We start from an antibody Fv, a heavy chain (HC) paired with a light chain (LC), set against a largely helical surface of a bacterial PIN domain-containing protein. Every structure here is predicted, and every statement about binding is inferred from those predictions, with nothing measured.

The target: MKQKIYIETSVISYLVANTSKDLVIAAHQASTVDMWNQIDEFDVFISDMVIQESSRGDKKQSCDRLNKLKNIPALKIDDEAKKLAKALLDGKAIPEKCPEDALHISVAAINGIDVIITWNFKHINNPFTRKMIRTIIESKGIVCPEICSPEELIGENL

The starting design: VH: EVQLVQSGAEVKKPGASVKVSCKASGYTSDVLFTHWVRQAPGQGLEWIGGILPPLGKTYYRRKFQGRVTMTADTSTSTVYMELSSLRSEDTAVYYCAREELDDDTGAPYRAYWGQGTLVTVSS VL: DVQVTQSPSSLSASVGDRVTITCRSSQSTNYLGLKSYLSWYLHKPGKAPQLLIYDASTRASGVPDRFSGSGSGTDFTLTISSLQPEDFATYYCLQQSLTSLTFGQGTKVEIK

Structure prediction before any mutation:
Amino acid sequence: MKQKIYIETSVISYLVANTSKDLVIAAHQASTVDMWNQIDEFDVFISDMVIQESSRGDKKQSCDRLNKLKNIPALKIDDEAKKLAKALLDGKAIPEKCPEDALHISVAAINGIDVIITWNFKHINNPFTRKMIRTIIESKGIVCPEICSPEELIGENL
Amino acid sequence: EVQLVQSGAEVKKPGASVKVSCKASGYTSDVLFTHWVRQAPGQGLEWIGGILPPLGKTYYRRKFQGRVTMTADTSTSTVYMELSSLRSEDTAVYYCAREELDDDTGAPYRAYWGQGTLVTVSS
Amino acid sequence: DVQVTQSPSSLSASVGDRVTITCRSSQSTNYLGLKSYLSWYLHKPGKAPQLLIYDASTRASGVPDRFSGSGSGTDFTLTISSLQPEDFATYYCLQQSLTSLTFGQGTKVEIK
Repeated sequence: MKQKIYIETSVISYLVANTSKDLVIAAHQASTVDMWNQIDEFDVFISDMVIQESSRGDKKQSCDRLNKLKNIPALKIDDEAKKLAKALLDGKAIPEKCPEDALHISVAAINGIDVIITWNFKHINNPFTRKMIRTIIESKGIVCPEICSPEELIGENL
Repeated sequence: EVQLVQSGAEVKKPGASVKVSCKASGYTSDVLFTHWVRQAPGQGLEWIGGILPPLGKTYYRRKFQGRVTMTADTSTSTVYMELSSLRSEDTAVYYCAREELDDDTGAPYRAYWGQGTLVTVSS
Repeated sequence: DVQVTQSPSSLSASVGDRVTITCRSSQSTNYLGLKSYLSWYLHKPGKAPQLLIYDASTRASGVPDRFSGSGSGTDFTLTISSLQPEDFATYYCLQQSLTSLTFGQGTKVEIK
């Protein structure tokens, strides 16, 4: 049975962005492309939030981002997802100024996603935040998704 | 600069379907939503739904789910709204409106509207 | 699920009057930190709706200074500081939450 993965907006941004002169960012961009080339190994999901975020900004880049999202099922952000996102914000797992980050996590959790894929190290994919997210989500009787980067998802053989 | 031109008035019988087109001209971006709004006689404005043309992703007001279908032809910059199982209550002027985003804040608004299409449902 | 209620449903006014229209939403524009947007439109019979105000208080291009919007959360106000002959119309507030739009029922401004 294929793993269900949720692609958070930062992944799409890295996928379509021009190659960065910053070596660390360029390496992350390359890992993102490698993961995308293996995307058929997974059941892939986005949400209405990913669509909205991908439509913003420079029109050329927005078009490129939206083209990558064609035919990917979009999870709806319903009241249950909003309630869980509020719990993440109230519990301070996610900063109050970044409610979109909480919504990505909550919509994935409510819909039984196995892994959230994101480059957002600052607010989502770091050890401290992941621990807090898991504690809050599991306190609500919901199975918490794993959270990792594209590089971690495709990390085979070491 | 952006103009939205809709198809002409339609007269339909109850139970039929109607398909209204909305063609954009001028400089446009396909990454913006097109919304459909109607006004029945003596009534206010009512949102029907919207479509994001590159994805074909649609969002319908619950009242219309099951009766409305929105599609897009990006090669002609045209979106369509089809309403089936027409009732006399569906008699209205139907408008398309294109979403725009504030360059600074990203706040959405609808500055460009089609001229409206009168759909009359009568026996 | 979002309900938007305007008040009053209609009013009579004279040229030069100050007119205030209110809009109340069942859901805050900052609900769960998820931003939603409130805008105001003018509508005359036989014409397409015309944008006046978006994001609660931002005046659209070409809209005269006599139109202003204010408010936050669930309560919003459109003010016309000095009503002009061309301002007799029906006014609608519109709340957008993600991709869903909800109109108020409208406020008809009539000549006294």

Numbering runs sequentially along each chain and follows no antibody scheme. HC Val31, Leu52 and Leu55 gather around target Leu66, while HC Tyr59 hydrogen-bonds to target Asp48. LC Tyr31, Leu32 and Leu34 cover a patch formed by target Lys82, Lys86 and Leu103, and LC Leu98 rests on target Ile77. Each trial edits the best design so far, which we call the template, and is compared with it.

Trial 1 is HC Phe33→Arg/Leu52→Asp. Phe33, in CDR-H1, has no steady contact with the target, and Leu52, in CDR-H2, lies against target Leu66. Once these edits are made, the binder is predicted to grip more loosely than the template does. No reliable pose emerges, so we have no new contacts to read. A carboxylate beside a leucine is probably a poor trade for a hydrophobic contact, but either edit could be responsible.

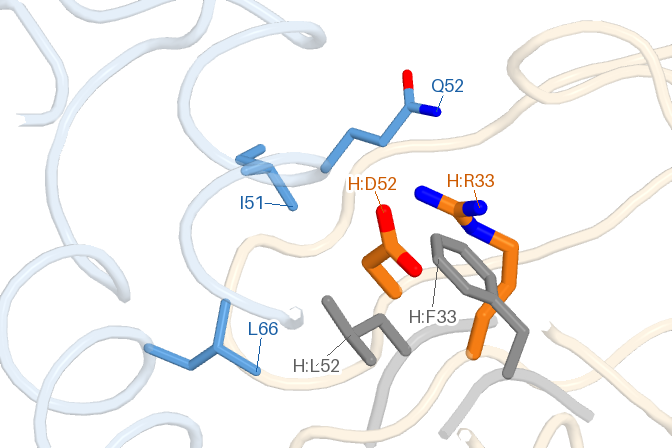
HC Phe33→Arg/Leu52→Asp with target Ile51, Gln52 and Leu66, showing old side chains in gray, new ones in orange and target residues in blue. These views use one predicted model apiece and draw its polar contacts as dashes; the text follows the consensus of the predictions, so the two can differ.

Trial 2 is HC Pro54→Trp/Tyr59→Asn, both in CDR-H2. The proline only grazes target Lys70, while the tyrosine leans on target Asp48 and hydrogen-bonds to it. The pair weakens predicted affinity, and again the binder cannot be placed with confidence. The bulky tryptophan may not fit, or the tyrosine may be missed; this trial cannot separate the two.

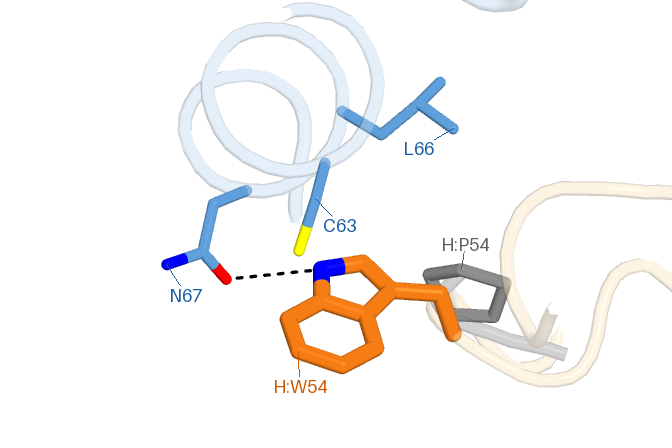
HC Pro54→Trp with target Cys63, Leu66 and Asn67.

Trial 3 is HC Val31→Ile, in CDR-H1, where the valine touches target Ser62, Cys63 and Leu66. Predicted affinity is essentially unaltered, so the template stays. The isoleucine keeps Cys63 and Leu66 but leaves Ser62, and the pose shifts. HC Lys57 gains a hydrogen bond to the backbone of target Ile72 and LC Leu98 reaches target Asp48, while HC Leu55 comes off target Leu66. The gains and losses plausibly cancel.

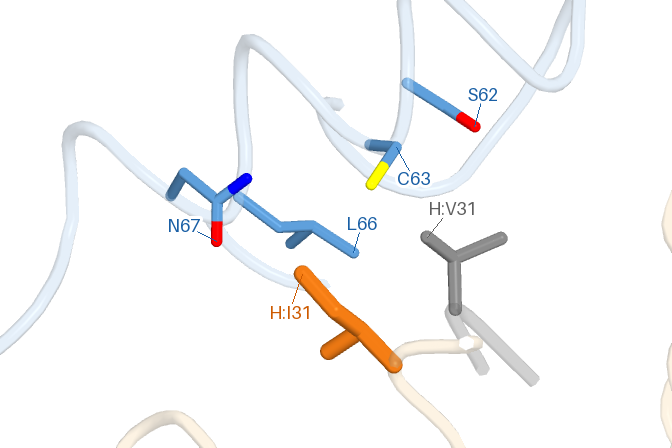
HC Val31→Ile with target Ser62, Cys63, Leu66 and Asn67.

Trial 4 is LC Leu98→Gly, in CDR-L3. This leucine sits against target Ile77 and makes a backbone hydrogen bond to target Gln52. According to the prediction, the edit makes the binder worse at holding the target. There is no dependable pose to inspect, but glycine has no side chain to pack and makes a loop more flexible, and either effect could hurt.

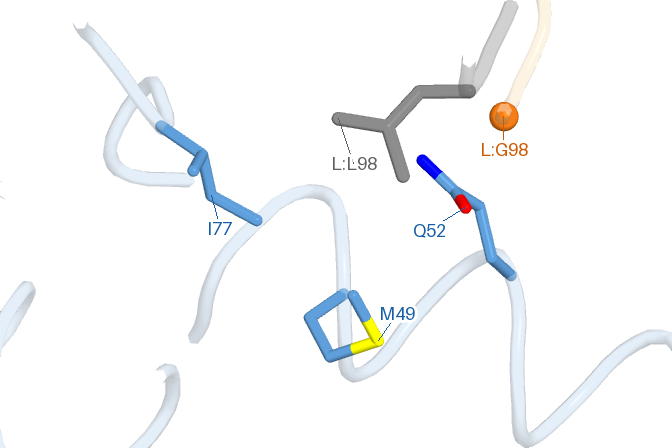
LC Leu98→Gly with target Met49, Gln52 and Ile77.

Trial 5 is HC Asp103→Glu, at a CDR-H3 position with no stable target contact. Modelled engagement of the target intensifies greatly, and this variant becomes the template. The glutamate makes no stable contact either, though elsewhere LC Leu98 and Thr99 both settle against target Asp48. An extra methylene with the same charge might alter how the loops sit together, but the contacts do not really explain so large a gain.

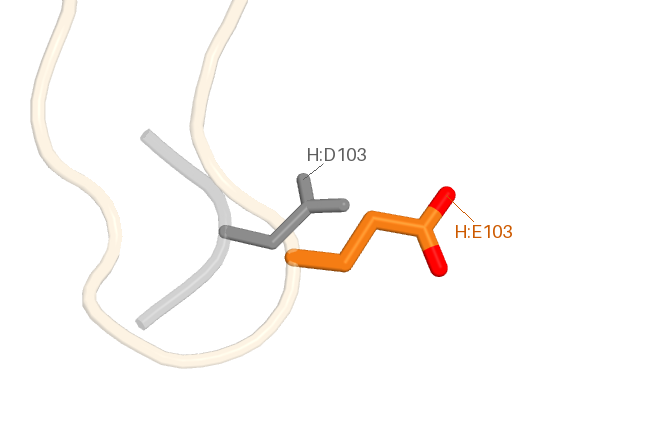
HC Asp103→Glu, with no target residue near enough to be drawn.

Trial 6 is HC Pro54→Ile. In the current template, this proline rests on target Leu66. With the edit made, the binder is expected to grip far more tightly, and we carry it forward. The isoleucine holds on to Leu66 and also reaches target Asn67. A branched hydrophobic side chain probably covers this helix surface better than the compact proline ring, and freeing the backbone from that ring may help too.

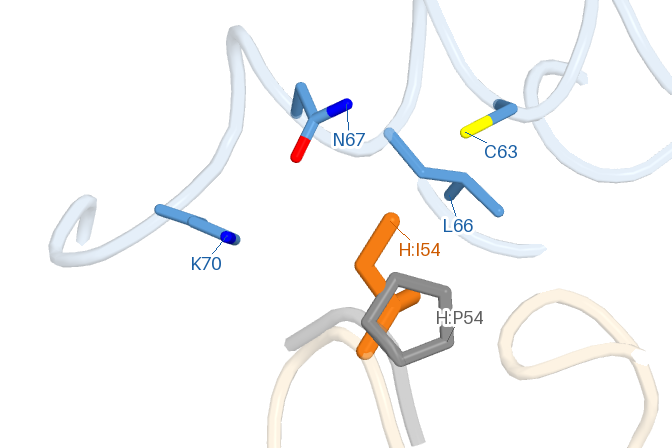
HC Pro54→Ile with target Cys63, Leu66, Asn67 and Lys70.

Trial 7 makes LC Leu98→Gly on this newer template, where the leucine nestles among target Met49, Gln52 and Ile77. The edit sharply weakens computed affinity. Glycine only brushes Gln52, and target Asp48 loses both its salt bridge with HC Lys57 and its packing with LC Thr99. So the leucine seems to fill a partly hydrophobic site while steadying nearby contacts made by both chains.

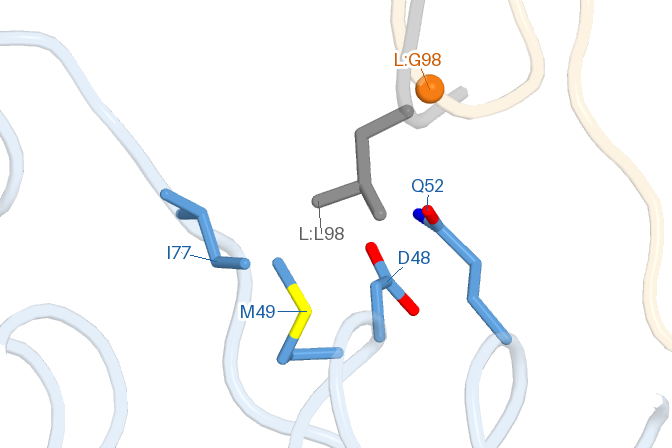
LC Leu98→Gly with target Asp48, Met49, Gln52 and Ile77.

Trial 8 is HC Leu55→Gly/LC Leu98→Ser. HC Leu55, in CDR-H2, lies across target Ile51, Leu66, Leu69 and Lys70, and LC Leu98 still meets target Met49, Gln52 and Ile77. Predicted affinity is severely compromised, and no trustworthy pose is found. Stripping hydrophobic bulk from two separate patches is the likely cause, although we cannot say how much each edit costs.

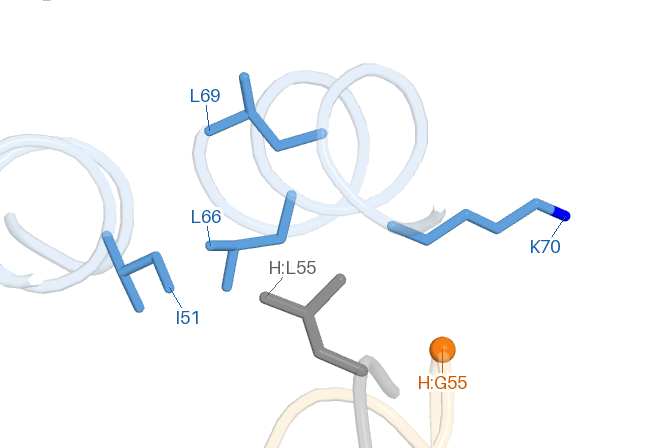
HC Leu55→Gly with target Ile51, Leu66, Leu69 and Lys70.

Trial 9 is HC Leu32→Tyr/LC Thr99→Tyr. The CDR-H1 leucine hardly reaches target Lys59, and the CDR-L3 threonine sits against target Asp48. The prediction has the binder about as good at holding the target as before, so neither edit is kept. HC Tyr32 now lies along Lys59. LC Tyr99 trades Asp48 for target Ile51 and Gln52, with a hydrogen bond to the Gln52 backbone, and HC Leu101 picks up target Ser55 and Arg56. The added contact brings no clear benefit, for reasons the contacts themselves leave open.

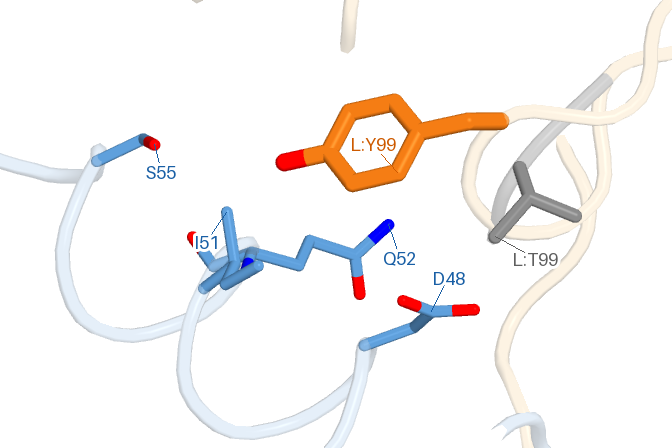
LC Thr99→Tyr with target Asp48, Ile51, Gln52 and Ser55.

Trial 10 is HC Val31→Ile/Phe33→Trp. The valine touches target Cys63 and Leu66, while the phenylalanine just skims target Gln52. Computed engagement intensifies, and both edits enter the template. Ile31 keeps the valine's contacts and extends to target Lys59, whereas Trp33 still only skims Gln52. It is tempting to credit the isoleucine's longer reach, but remember that this edit alone made little difference on the starting design. The tryptophan may help shape the loop, so the gain belongs to the pair.

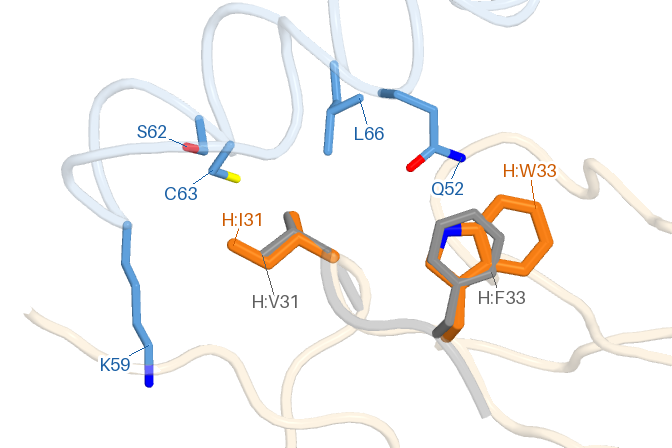
HC Val31→Ile/Phe33→Trp with target Gln52, Lys59, Ser62, Cys63 and Leu66.

Trial 11 is LC Tyr31→Glu, in CDR-L1, where the tyrosine lies against target Lys82. After this edit, the binder is predicted to grip about as tightly as the template, which we keep. The glutamate gives up Lys82 and makes only glancing contact with target Lys86, while LC Leu32 gains target Ala85. An acid near these lysines might suggest a salt bridge, yet none appears. The ring seems dispensable, perhaps because the neighbouring leucine makes up for it.

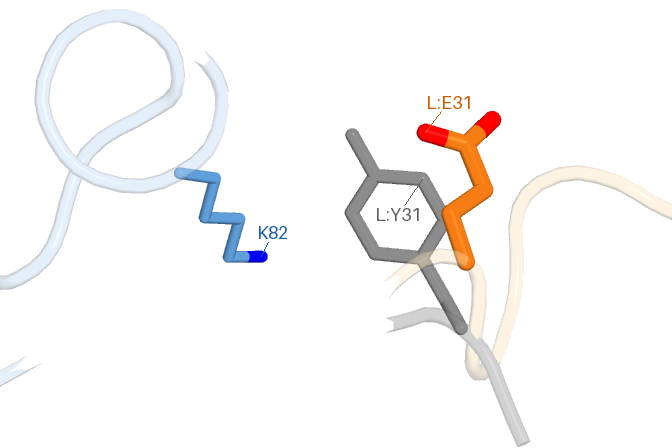
LC Tyr31→Glu with target Lys82.

Trial 12 is HC Leu55→Asn. This leucine spans target Ile51, Leu66, Leu69 and Lys70. The edit greatly weakens predicted affinity. Asparagine retains only Lys70, losing every aliphatic partner. Since the two side chains are fairly similar in size, the likely problem is chemistry: an amide needs hydrogen-bond partners, and the side chains of leucine and isoleucine offer none.

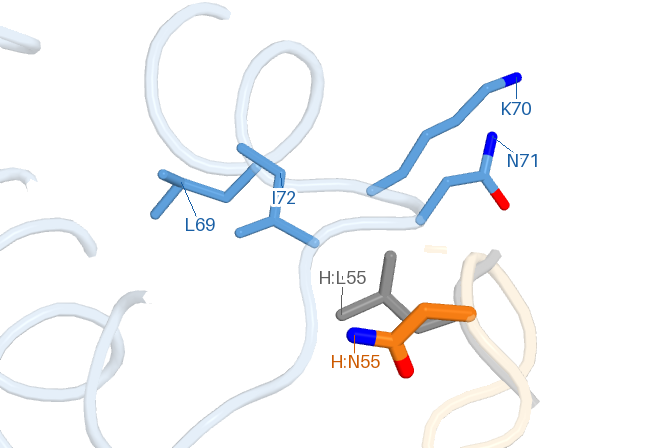
HC Leu55→Asn, with the old binder laid onto the new pose, beside target Leu69, Lys70, Asn71 and Ile72.

Trial 13 is LC Leu98→Asn, at the position that contacts target Met49, Gln52 and Ile77. Modelled affinity is compromised. The asparagine forms a hydrogen bond to Gln52, but the leucine's packing is gone. That polar bond apparently cannot repay the loss of hydrophobic contact with Met49 and Ile77, a reading that also fits the glycine and serine variants.

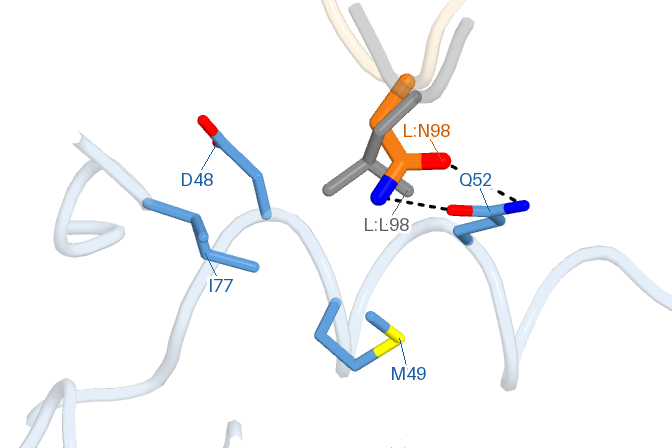
LC Leu98→Asn with target Asp48, Met49, Gln52 and Ile77.

Trial 14 is HC Ile54→Thr, where the isoleucine covers target Leu66 and Asn67. According to the prediction, the binder becomes worse at holding the target. Threonine touches only Leu66, as proline did. It shares isoleucine's branching but is shorter and more polar, which suggests that reach and hydrophobic surface matter here, beyond simply being rid of proline.

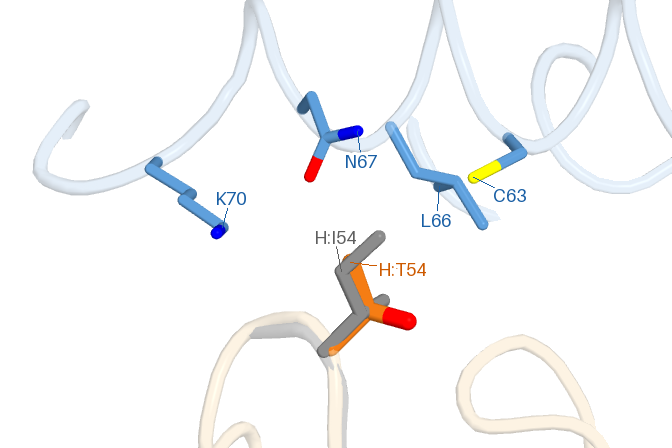
HC Ile54→Thr with target Cys63, Leu66, Asn67 and Lys70.

Trial 15 is HC Tyr59→Asn. The tyrosine both presses against target Asp48 and hydrogen-bonds to it. Predicted engagement persists roughly unchanged, and the template stands. The asparagine has no lasting target contact, so an attractive-looking hydrogen bond seems to contribute little, possibly because HC Lys57 and LC Thr99 also engage Asp48. This points toward the tryptophan as the trouble in trial 2, though the template was different then.

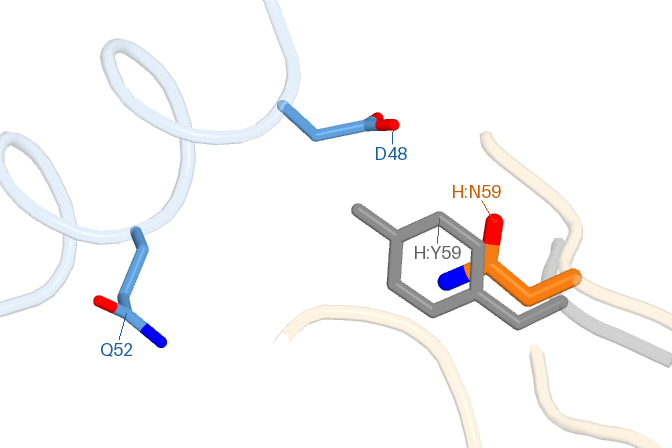
HC Tyr59→Asn with target Asp48 and Gln52.

Trial 16 is HC Ile31→Val/Pro53→Ile. Ile31 meets target Lys59, Cys63 and Leu66, while Pro53, in CDR-H2, makes no steady contact. Once these edits are made, the binder is expected to grip more loosely than the template does. Val31 loses Lys59, and Ile53 finds no steady partner. The shorter reach at position 31 may be the cost, or the proline may have been holding its loop in shape; the two effects are not separated.

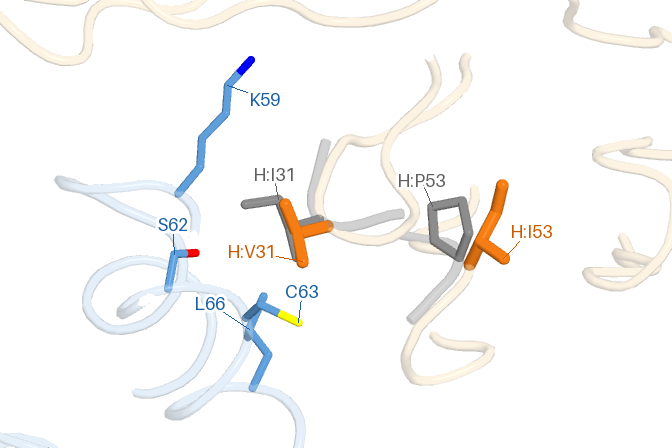
HC Ile31→Val/Pro53→Ile with target Lys59, Ser62, Cys63 and Leu66.

The best design overall is therefore the template from trial 10, carrying HC Val31→Ile/Phe33→Trp/Pro54→Ile/Asp103→Glu with the LC unchanged. It is predicted to bind far better than the start, and its interface is modelled with confidence.

Its sequence: VH: EVQLVQSGAEVKKPGASVKVSCKASGYTSDILWTHWVRQAPGQGLEWIGGILPILGKTYYRRKFQGRVTMTADTSTSTVYMELSSLRSEDTAVYYCAREELDEDTGAPYRAYWGQGTLVTVSS VL: DVQVTQSPSSLSASVGDRVTITCRSSQSTNYLGLKSYLSWYLHKPGKAPQLLIYDASTRASGVPDRFSGSGSGTDFTLTISSLQPEDFATYYCLQQSLTSLTFGQGTKVEIK

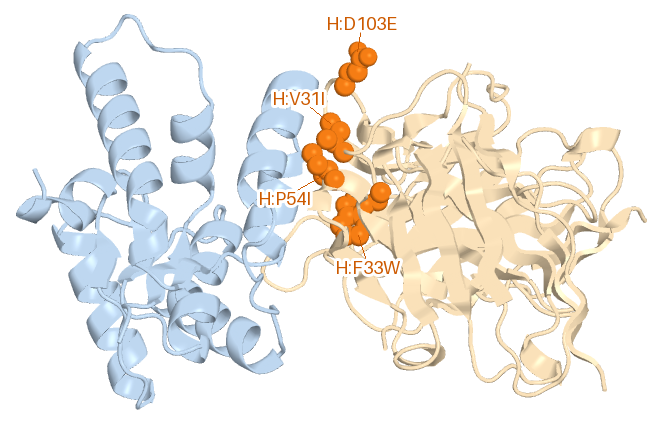
The whole final complex, with the target in pale blue, the binder in pale orange and the side chains that differ from the start as orange spheres.

So what does this target want from a binder? Above all, the predictions favor aliphatic side chains on two patches. Around target Leu66, they favor leucine at HC 55, reaching target Ile51 and Leu69, and isoleucine at HC 54, extending to target Asn67. Isoleucine at HC 31 joins that patch, with its benefit seen only alongside tryptophan at HC 33. On target Met49, Gln52 and Ile77, they favor leucine at LC 98. They also strongly prefer glutamate to aspartate at HC 103, although no direct contact explains why.

Around that core, the best model has HC Lys57 in a salt bridge with target Asp48, and LC Leu32 and Leu34 against target Leu103, though none of these binder positions is tested by an edit. HC 32 and 59 and LC 31 and 99 tolerate the replacements tried. The predictions argue against shrinking the core aliphatic residues or making them polar, even in exchange for a hydrogen bond. More tentatively, since the evidence comes from paired edits, they also disfavor charges at HC 33 and 52 and a side chain as bulky as tryptophan at HC 54.